# Shaping an antibody against a GIY-YIG nuclease family protein

A tyrosine in a short turn between two helices sits at the heart of this site, with lysine and arginine side chains nearby. The target is a GIY-YIG nuclease family protein from Flavobacteriaceae, possibly a single domain of it, and the binder is an antibody Fv.

Target: MSHCYILYSKLKDKFYIGFTQENLMDRIAKHNKGTYGRNTYTVLATDWELFFSLKCECTDQAIAVEKHIKRMKSKTYIRNLRKYPEMCGRILDLYRNKCDKST

Starting design: VH: EVKLEESGGGLVQPGGSMKLSCVASGFTFSNPDVNWVRQSPEKGLEWVAEIVRGTTFAVTYYAESVKGRFTISSDKSKRSVYLQMNNLRAEDTGIYFCSLFYLYRDYWGQGTLVTVSS VL: QAVVTQESALTTSPGETVTLTCRSSTGLRPFNPYVNWVQEKPDHLFTGLIGGISNRNPGVPARFSGSLIGDKAALTITGAQTDDEAIYFCALNLEDYLVFGGGTKLTVL

Predicted structure:
């Protein structure tokens, strides 16, 4: 079971969009501890909080959903994912075929 | 019954500051989205700002026309949302409403008048 | 910047069905077509009617319904009543902000 997730940092006033096969809370904790901080130009926030998450049926769907949300480049789109539950169902349905095992 | 009451409006000179308040009652849902919307004869209804709260976060959104000048904030213990308005301009004149959105439901207050004039 | 257009005025009679429309100059967002409808009565009394395309607020009569029709959002009043005389605004989600239409003044004679 994979998740597409959205974090918010008050310090940066920014969203972060990712996916994971790990436990979601463990993933957030790693972001806040800087465990992924191999990038020399990255200034890591320590206050990342879960804004929203979607359970996906497979990892390929989670990746596709992550890319979809990133392509929108819209804070309003991100806000509306939380605001309108049927919006999430539509996005999951759009990429459900990514989980076909015959492919 | 959901009730919203705005206050804090009045007359202010250009460049001045003012703080609006919105007190909300009559609901049990914990984290409604709250917006400020203003109405003027020249621009009609114009969205100003939103605060989106979760258990541990508050995300704020602003119209481009007010970014850097206005700050939306909240005090959950007082069931209140605020709009701090700085460096006010004549085009900020209007009736300011708070509105509360939860699970497709949209509730409005009565409005408070802000007049920015020399 | 996108413009949201509504009919400026419509006239109907008690018992008639009337549809108000709301259109964006840039079209509805394919993945974010959500619209809210708000009624204004004198003096500046706003009541939320419809949220998220078609969801009625508590206490809003069933004669009010929301939908998408082609490239427009629509508010339909089935069996209009004299106290439905008001100004009706739509609000559309556009990229980085919400945009209200100019409002439709509905007269019920």
């Amino acid at each position: 079971m994979s998740h597409c997730y959205i974090l918010y940092s008050k310090l940066k006033d920014k969203f972060y969009i990712g996916f994971t096969q790990e436990n979601l809370m463990d993933r957030i904790a790693k972001h806040n501890k800087g465990t992924y901080g191999r990038n020399t130009y990255t200034v890591l926030a320590t206050d990342w909080e879960l804004f929203f998450s979607l359970k996906c049926e497979c990892t390929d769907q989670a990746i596709a959903v992550e890319k979809h949300i990133k392509r929108m480049k819209s804070k309003t789109y991100i806000r509306n994912l939380r605001k309108y539950p049927e919006m999430c169902g539509r996005i999951l349905d759009l990429y459900r075929n990514k989980c076909d095992k015959s492919t | 019954e959901v009730k919203l009451e705005e206050s804090g409006g009045g007359l202010v000179q250009p460049g001045g500051s003012m703080k609006l308040s919105c007190v909300a009652s009559g609901f049990t849902f914990s984290n409604p989205d709250v917006n400020w919307v203003r109405q003027s004869p020249e621009k009609g209804l114009e969205w100003v700002a939103e605060i989106v709260r979760g258990t541990t976060f508050a995300v704020t959104y602003y119209a481009e026309s007010v970014k850097g000048r206005f700050t939306i904030s909240s005090d959950k213990s007082k069931r209140s949302v605020y709009l701090q308005m700085n460096n006010l301009r004549a085009e900020d004149t209007g009736i300011y409403f708070c509105s509360l959105f939860y699970l497709y439901r949209d509730y409005w207050g009565q409005g408070t008048l802000v007049t920015v004039s020399s | 910047q996108a413009v949201v257009t509504q009919e400026s005025a419509l006239t109907t009679s008690p018992g008639e069905t009337v549809t108000l429309t709301c259109r964006s100059s840039t079209g509805l967002r394919p993945f974010n077509p959500y619209v809210n409808w708000v009624q204004e009565k004198p003096d500046h009394l706003f009541t939320g009617l419809i949220g998220g395309i078609s969801n009625r607020n508590p206490g809003v009569p069933a004669r009010f319904s929301g939908s998408l029709i082609g490239d427009k959002a629509a508010l339909t009043i089935t069996g209009a009543q004299t106290d439905d005389e008001a100004i009706y605004f739509c609000a559309l989600n556009l990229e980085d902000y919400l945009v209200f239409g100019g409002g439709t003044k509905l007269t019920v004679l």

All structures and outcomes here are computed predictions, untested by experiment. Numbering runs sequentially along each chain. Binder residues are marked heavy-chain or light-chain, and unmarked residues are the target's. Each step alters the running best, initially the starting design, and its swaps carry forward only if it takes that place.

## Step 1: light-chain G52L

Light-chain Gly52, in CDR-L2, only grazes the target's Tyr84 and Glu86. How does this variant compare with the running best in affinity?

Prediction: It falls far short, with no reliable pose. Leucine may crowd a spot where glycine fits.

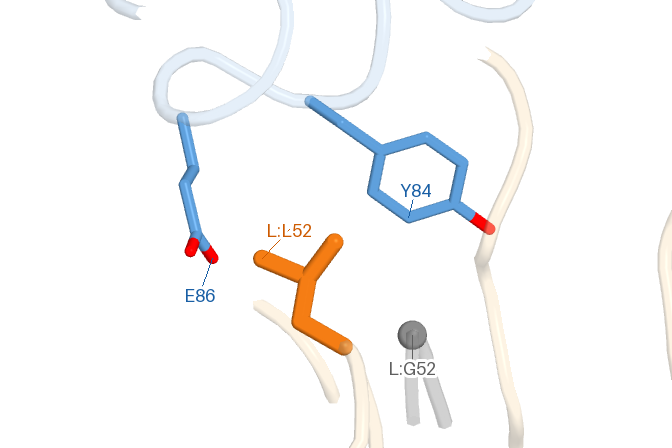
Light-chain G52L beside Tyr84 and Glu86, with the old side chain gray, the new one orange and target residues blue. Dashes in these pictures mark polar contacts in a single prediction; the text follows the consensus of the predictions, so the two can differ.

## Step 2: heavy-chain A58D, light-chain N32L

Heavy-chain Ala58 (CDR-H2) brushes Tyr8. Light-chain Asn32 (CDR-L1) rests against Tyr77 and hydrogen-bonds to Asn80. Do these swaps weaken the interaction?

Prediction: Yes, greatly, and no convincing pose emerges. Leucine cannot make asparagine's side-chain hydrogen bond, but the added charge could also be responsible.

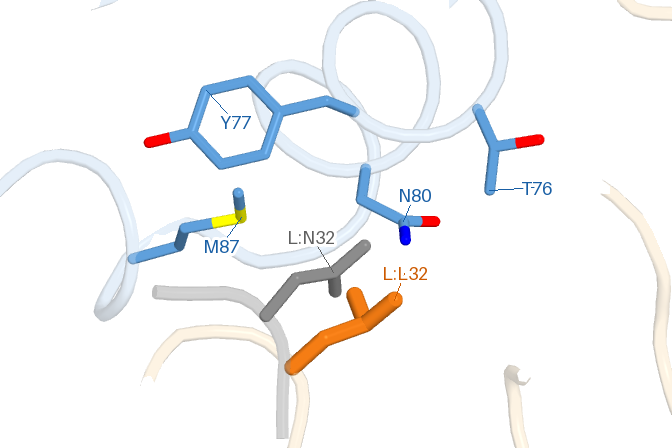
Light-chain N32L near Tyr77 and Asn80.

## Step 3: light-chain G52R, L94V, Y97P

Light-chain Gly52 skims Tyr84 and Glu86, while light-chain Leu94 and Tyr97 (CDR-L3) hardly reach Thr76. Are these swaps likely to strengthen binding?

Prediction: No, they probably weaken it severely. The pose is uncertain. Arginine could be too bulky, or proline could distort CDR-L3.

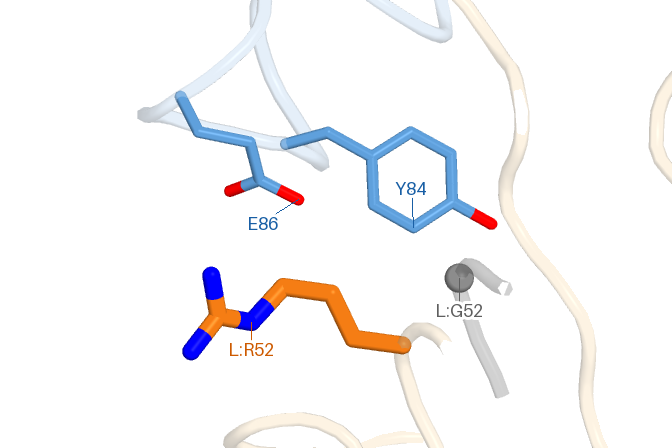
Light-chain G52R beside Tyr84 and Glu86.

## Step 4: heavy-chain F57I, light-chain E95D

Heavy-chain Phe57 (CDR-H2) lies against Glu49, Leu50, Phe51 and Arg82, with a backbone hydrogen bond to Glu49. The backbone of light-chain Glu95 (CDR-L3) bonds to Ser74 and Thr76. True or false: this variant binds less tightly than the running best.

Prediction: False; it binds more tightly and becomes the running best. Heavy-chain Ile57 contacts Tyr8, Glu49 and Phe51, and light-chain Asp95 keeps the Thr76 bond. Heavy-chain Asp33 and Glu50 gain salt bridges to Lys83. Smaller side chains may let the loops settle, though neither swap is tested alone.

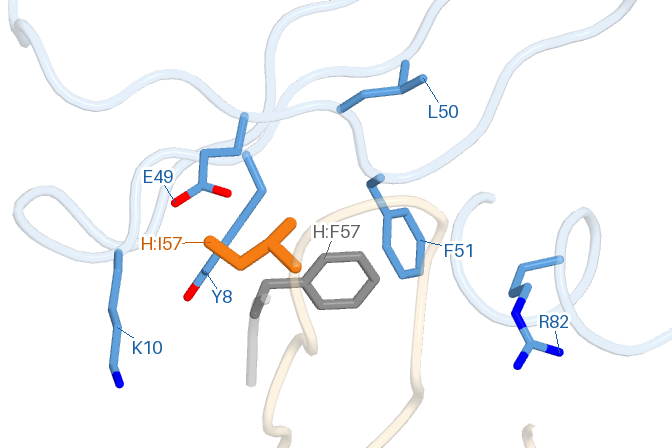
Heavy-chain F57I near Tyr8, Glu49 and Phe51.

## Step 5: heavy-chain L103P, light-chain L98F

Heavy-chain Leu103 (CDR-H3) leans on Pro85, and light-chain Leu98 (CDR-L3) on Arg79. How does the variant's affinity compare with the running best's?

Prediction: It falls short. The pose changes, with heavy-chain Pro103 meeting Phe19 and Ile63 and light-chain Phe98 grazing Arg71. Either swap may have disturbed the original fit.

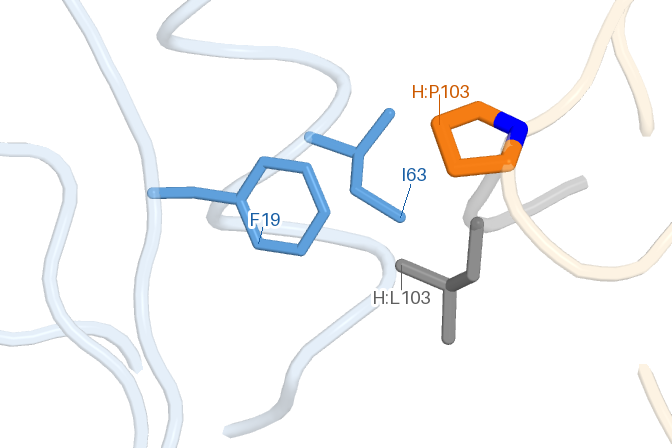
Heavy-chain L103P with Phe19 and Ile63, the two designs superposed.

## Step 6: heavy-chain N31S and G54V, light-chain N32V

The backbone of heavy-chain Asn31 (CDR-H1) bonds to Arg82, heavy-chain Gly54 (CDR-H2) brushes Phe51 and Arg82, and light-chain Asn32 hydrogen-bonds to Asn80. Do these swaps weaken the interaction?

Prediction: Yes, they weaken it. Heavy-chain Ser31 keeps its bond and heavy-chain Val54 presses against Phe51 and Arg82, but light-chain Val32 loses the Asn80 bond. CDR-H2 also loses backbone pairing with Leu50 and Phe51. The losses plausibly outweigh the added packing.

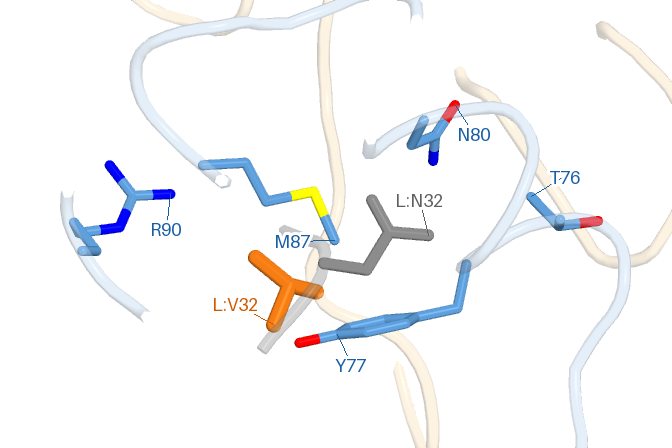
Light-chain N32V near Asn80 and Arg90.

## Step 7: light-chain N32G, N93E, L94Y

Light-chain Asn32 hydrogen-bonds to Asn80, light-chain Asn93 (CDR-L3) bonds to Arg79 and Asn80, and light-chain Leu94 skims Thr76. Are these swaps likely to strengthen binding?

Prediction: No, they probably weaken it sharply, leaving no dependable pose. Removing both amides that hold Asn80 is a plausible cause, though the tyrosine may contribute.

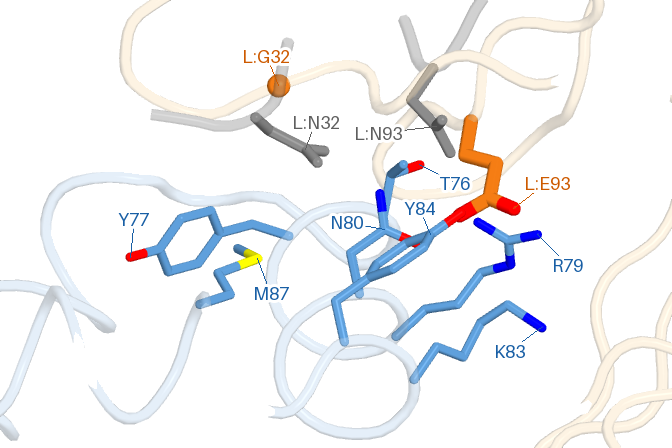
Light-chain N93E and N32G around Arg79 and Asn80, the two designs superposed.

## Step 8: heavy-chain D33Y, R53D, A58V

Heavy-chain Asp33 (CDR-H1) forms salt bridges with Arg82 and Lys83. The backbone of heavy-chain Arg53 (CDR-H2) bonds to Arg82, and heavy-chain Ala58 brushes Tyr8. True or false: this variant binds less tightly than the running best.

Prediction: True, far less tightly, and without a credible pose. Tyrosine cannot form those salt bridges, which may explain part of the loss.

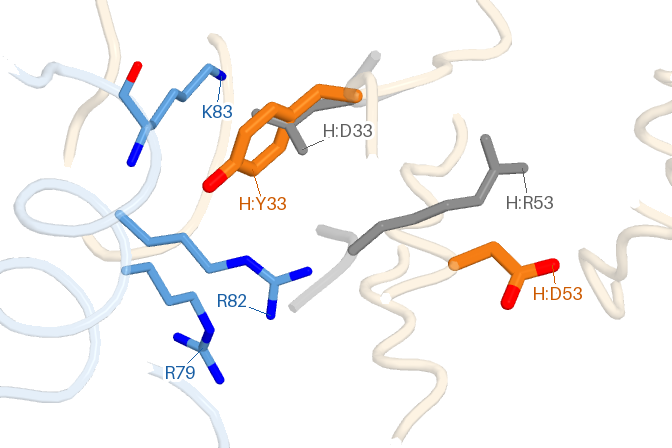
Heavy-chain D33Y and R53D near Arg82 and Lys83.

## Step 9: heavy-chain L103T

Heavy-chain Leu103 rests on Pro85. How does the threonine variant compare with the running best in affinity?

Prediction: It falls far short. The binder shifts to another pose, where the threonine hydrogen-bonds to Asp60. Proline here also came with a changed pose, suggesting that leucine's longer nonpolar side chain helps seat CDR-H3.

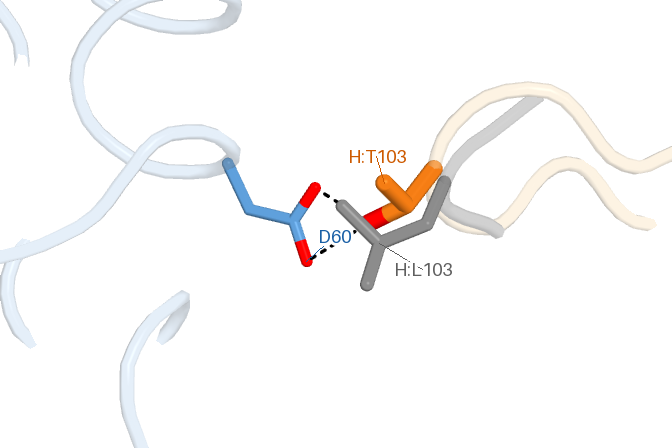
Heavy-chain L103T with Asp60, the two designs superposed.

## Step 10: heavy-chain G54L

Heavy-chain Gly54 makes only slight contact with Phe51 and Arg82. Does leucine weaken the interaction?

Prediction: No, the interaction tightens, giving a new running best. The leucine covers Tyr8, Glu49 and Phe51. Heavy-chain Thr55 and Thr56 gain backbone bonds to Glu49, while heavy-chain Val52 and Thr55 give up contacts with Phe51. Leucine probably reaches across this aromatic strand surface better than glycine or the shorter valine.

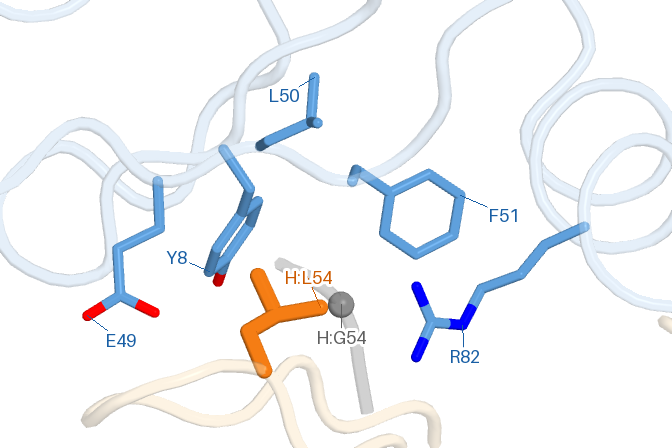
Heavy-chain G54L near Tyr8, Glu49 and Phe51, the two designs superposed.

## Step 11: heavy-chain V52I, light-chain N93E

Heavy-chain Val52 (CDR-H2) touches Arg82, and light-chain Asn93 hydrogen-bonds to Arg79 and Asn80. Are these swaps likely to strengthen binding?

Prediction: No, they are probably neutral, and the running best stays. Heavy-chain Ile52 also reaches Phe51 and Arg79. Light-chain Glu93 forms salt bridges with Arg79 and Lys83 and bonds to Tyr84, but heavy-chain Asp33 and Glu50 lose Lys83. The lysine seems simply to trade partners.

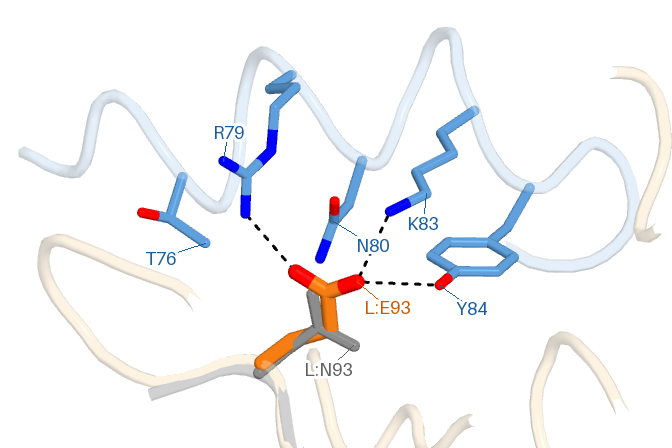
Light-chain N93E near Arg79, Lys83 and Tyr84.

## Step 12: heavy-chain I57Y, light-chain F31Y

Heavy-chain Ile57 contacts Tyr8, Lys10 and Glu49, with a backbone bond to Glu49. Light-chain Phe31 (CDR-L1) nestles against His68, Met72 and Tyr77. True or false: this variant binds less tightly than the running best.

Prediction: True, much less tightly. Heavy-chain Tyr57 bonds to the backbones of Tyr8 and Asp47 but loses the Glu49 bond, and light-chain Tyr31 retains only Met72. Bulk at the first site or a hydroxyl at the second may spoil the fit.

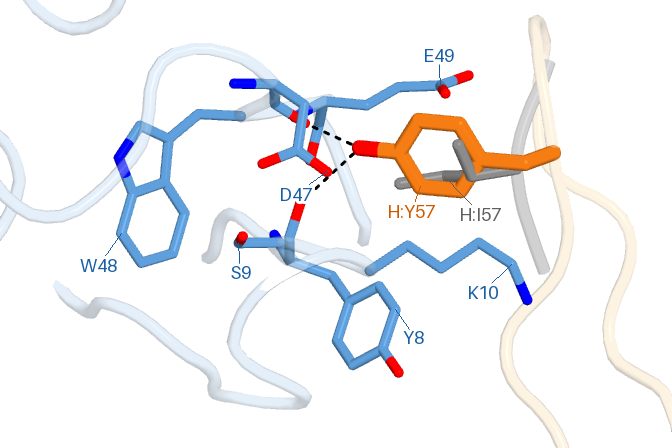
Heavy-chain I57Y near Tyr8, Asp47 and Glu49.

## Step 13: heavy-chain V52I, I57T, Y104G

Heavy-chain Val52 touches Arg82, and heavy-chain Ile57 meets Tyr8, Lys10 and Glu49. Heavy-chain Tyr104 (CDR-H3) lies along Tyr84, Pro85 and Glu86, hydrogen-bonding to the last. How does this variant's affinity compare with the running best's?

Prediction: It outperforms the running best and replaces it. Heavy-chain Ile52 adds Phe51, heavy-chain Thr57 keeps Lys10 and Glu49, and heavy-chain Gly104 pairs backbone to backbone with Lys83. Heavy-chain Asp33 gains a salt bridge to Arg82. Shedding the ring may let CDR-H3 approach more closely, but no single swap can be credited.

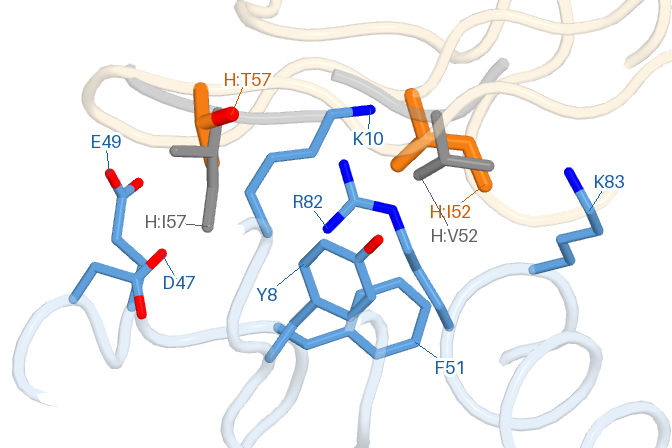
Heavy-chain I57T and V52I near Lys10, Glu49, Phe51 and Arg82.

## Step 14: heavy-chain L54Y, light-chain P33F

Heavy-chain Leu54 covers Tyr8, Glu49 and Phe51, while light-chain Pro33 (CDR-L1) grazes Arg90. Do these swaps weaken the interaction?

Prediction: Yes, greatly. Heavy-chain Tyr54 meets the same residues, but heavy-chain Ile52 loses Phe51 and Arg82, and light-chain Phe33 finds no lasting partner. The tyrosine may displace its neighbors, or CDR-L1 may need proline's rigidity.

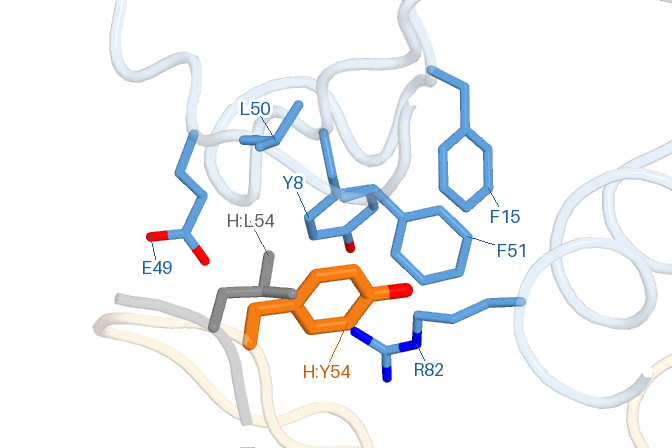
Heavy-chain L54Y near Tyr8, Glu49 and Phe51.

## Step 15: light-chain G52Y

Light-chain Gly52 still only skims Tyr84 and Glu86. Is tyrosine likely to strengthen binding?

Prediction: No, it probably weakens it substantially. The ring contacts Tyr84, Glu86, Met87 and Arg90, yet CDR-H2 loses backbone bonds to Arg82 and Lys10. Together with the leucine and arginine results, this suggests that bulk here disturbs the wider fit.

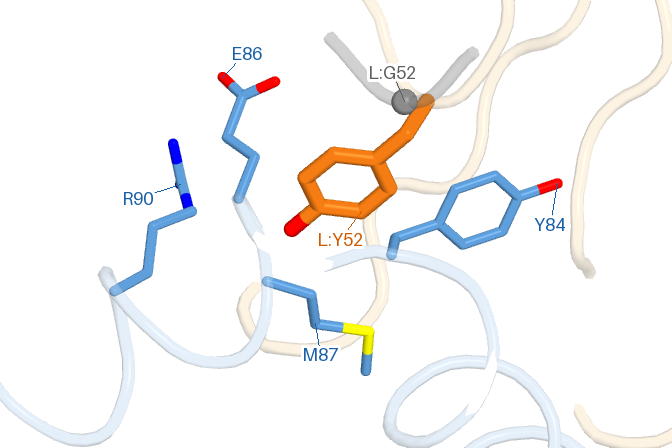
Light-chain G52Y among Tyr84, Glu86, Met87 and Arg90.

## Step 16: light-chain N36Y, S54P

Light-chain Asn36 (CDR-L1) hydrogen-bonds to Tyr84. Light-chain Ser54 (CDR-L2) bonds to Glu86 through both backbone and side chain. True or false: this variant binds less tightly than the running best.

Prediction: True, far less tightly. Light-chain Tyr36 still bonds to Tyr84, but light-chain Pro54 merely touches Glu86. Light-chain Ile53 loses its Glu86 bond too, although light-chain Asn55 gains one. Proline lacks both a backbone NH and a hydroxyl, making it the likelier cause.

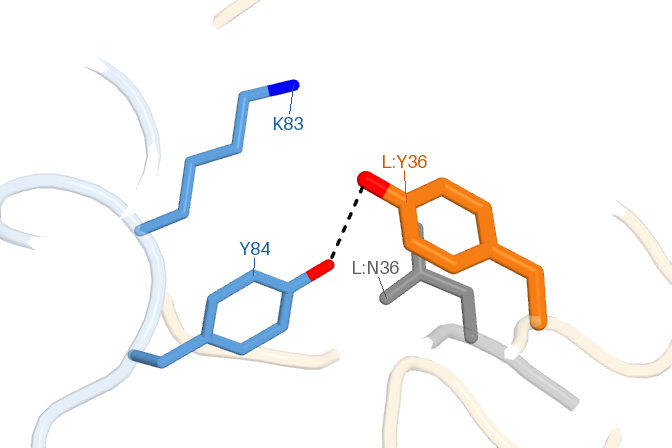
Light-chain N36Y beside Lys83 and Tyr84.

## Step 17: light-chain N93E

Light-chain Asn93 rests against Arg79 and hydrogen-bonds to Asn80. How does this swap alone compare with the running best in affinity?

Prediction: It falls short. The glutamate forms salt bridges with Arg79 and Lys83 but drops Asn80, and heavy-chain Asp33 loses Lys83. As in step 11, the new acid appears to compete with an existing one.

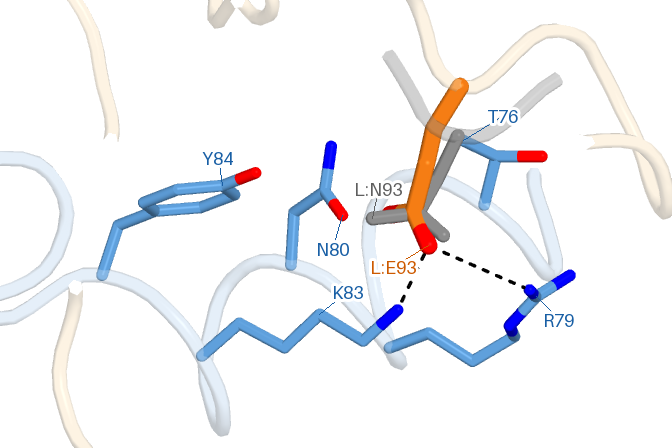
Light-chain N93E near Arg79, Asn80 and Lys83.

## What this target wants from a binder

The overall best comes from step 13 and carries heavy-chain V52I, G54L, F57T and Y104G with light-chain E95D. It is predicted to bind far better than the starting design, through a confidently modelled interface.

Final design: VH: EVKLEESGGGLVQPGGSMKLSCVASGFTFSNPDVNWVRQSPEKGLEWVAEIIRLTTTAVTYYAESVKGRFTISSDKSKRSVYLQMNNLRAEDTGIYFCSLFYLGRDYWGQGTLVTVSS VL: QAVVTQESALTTSPGETVTLTCRSSTGLRPFNPYVNWVQEKPDHLFTGLIGGISNRNPGVPARFSGSLIGDKAALTITGAQTDDEAIYFCALNLDDYLVFGGGTKLTVL

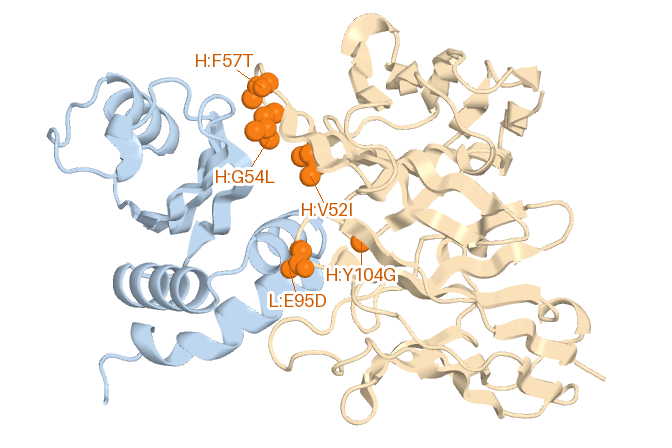
The final complex, with the target pale blue, the binder pale orange and side chains that differ from the start as orange spheres.

On the strands, the predictions favor aliphatic side chains: heavy-chain Ile52, Leu54 and Val59 cover Phe51, and the latter two reach Tyr8. Beside them, compact heavy-chain Thr55, Thr56 and Thr57 offer backbone bonds to Glu49.

For Arg79, Arg82 and Lys83, they favor the acids heavy-chain Asp33 and Glu50, while Asn80 suits the neutral amides of light-chain Asn32 and Asn93. Tyr84 sits against heavy-chain Phe101 and light-chain Tyr34, Pro85 against heavy-chain Leu103, and His68 and Met72 against light-chain Phe31. Glu86 takes hydrogen bonds from light-chain Ile53 and Ser54.

The predictions argue against enlarging light-chain Gly52, shortening heavy-chain Leu103 or adding a competing acid at light-chain position 93. More tentatively, since these came with other swaps, they disfavor tyrosine at heavy-chain positions 33, 54 and 57, replacing light-chain Asn32, and proline at light-chain position 54.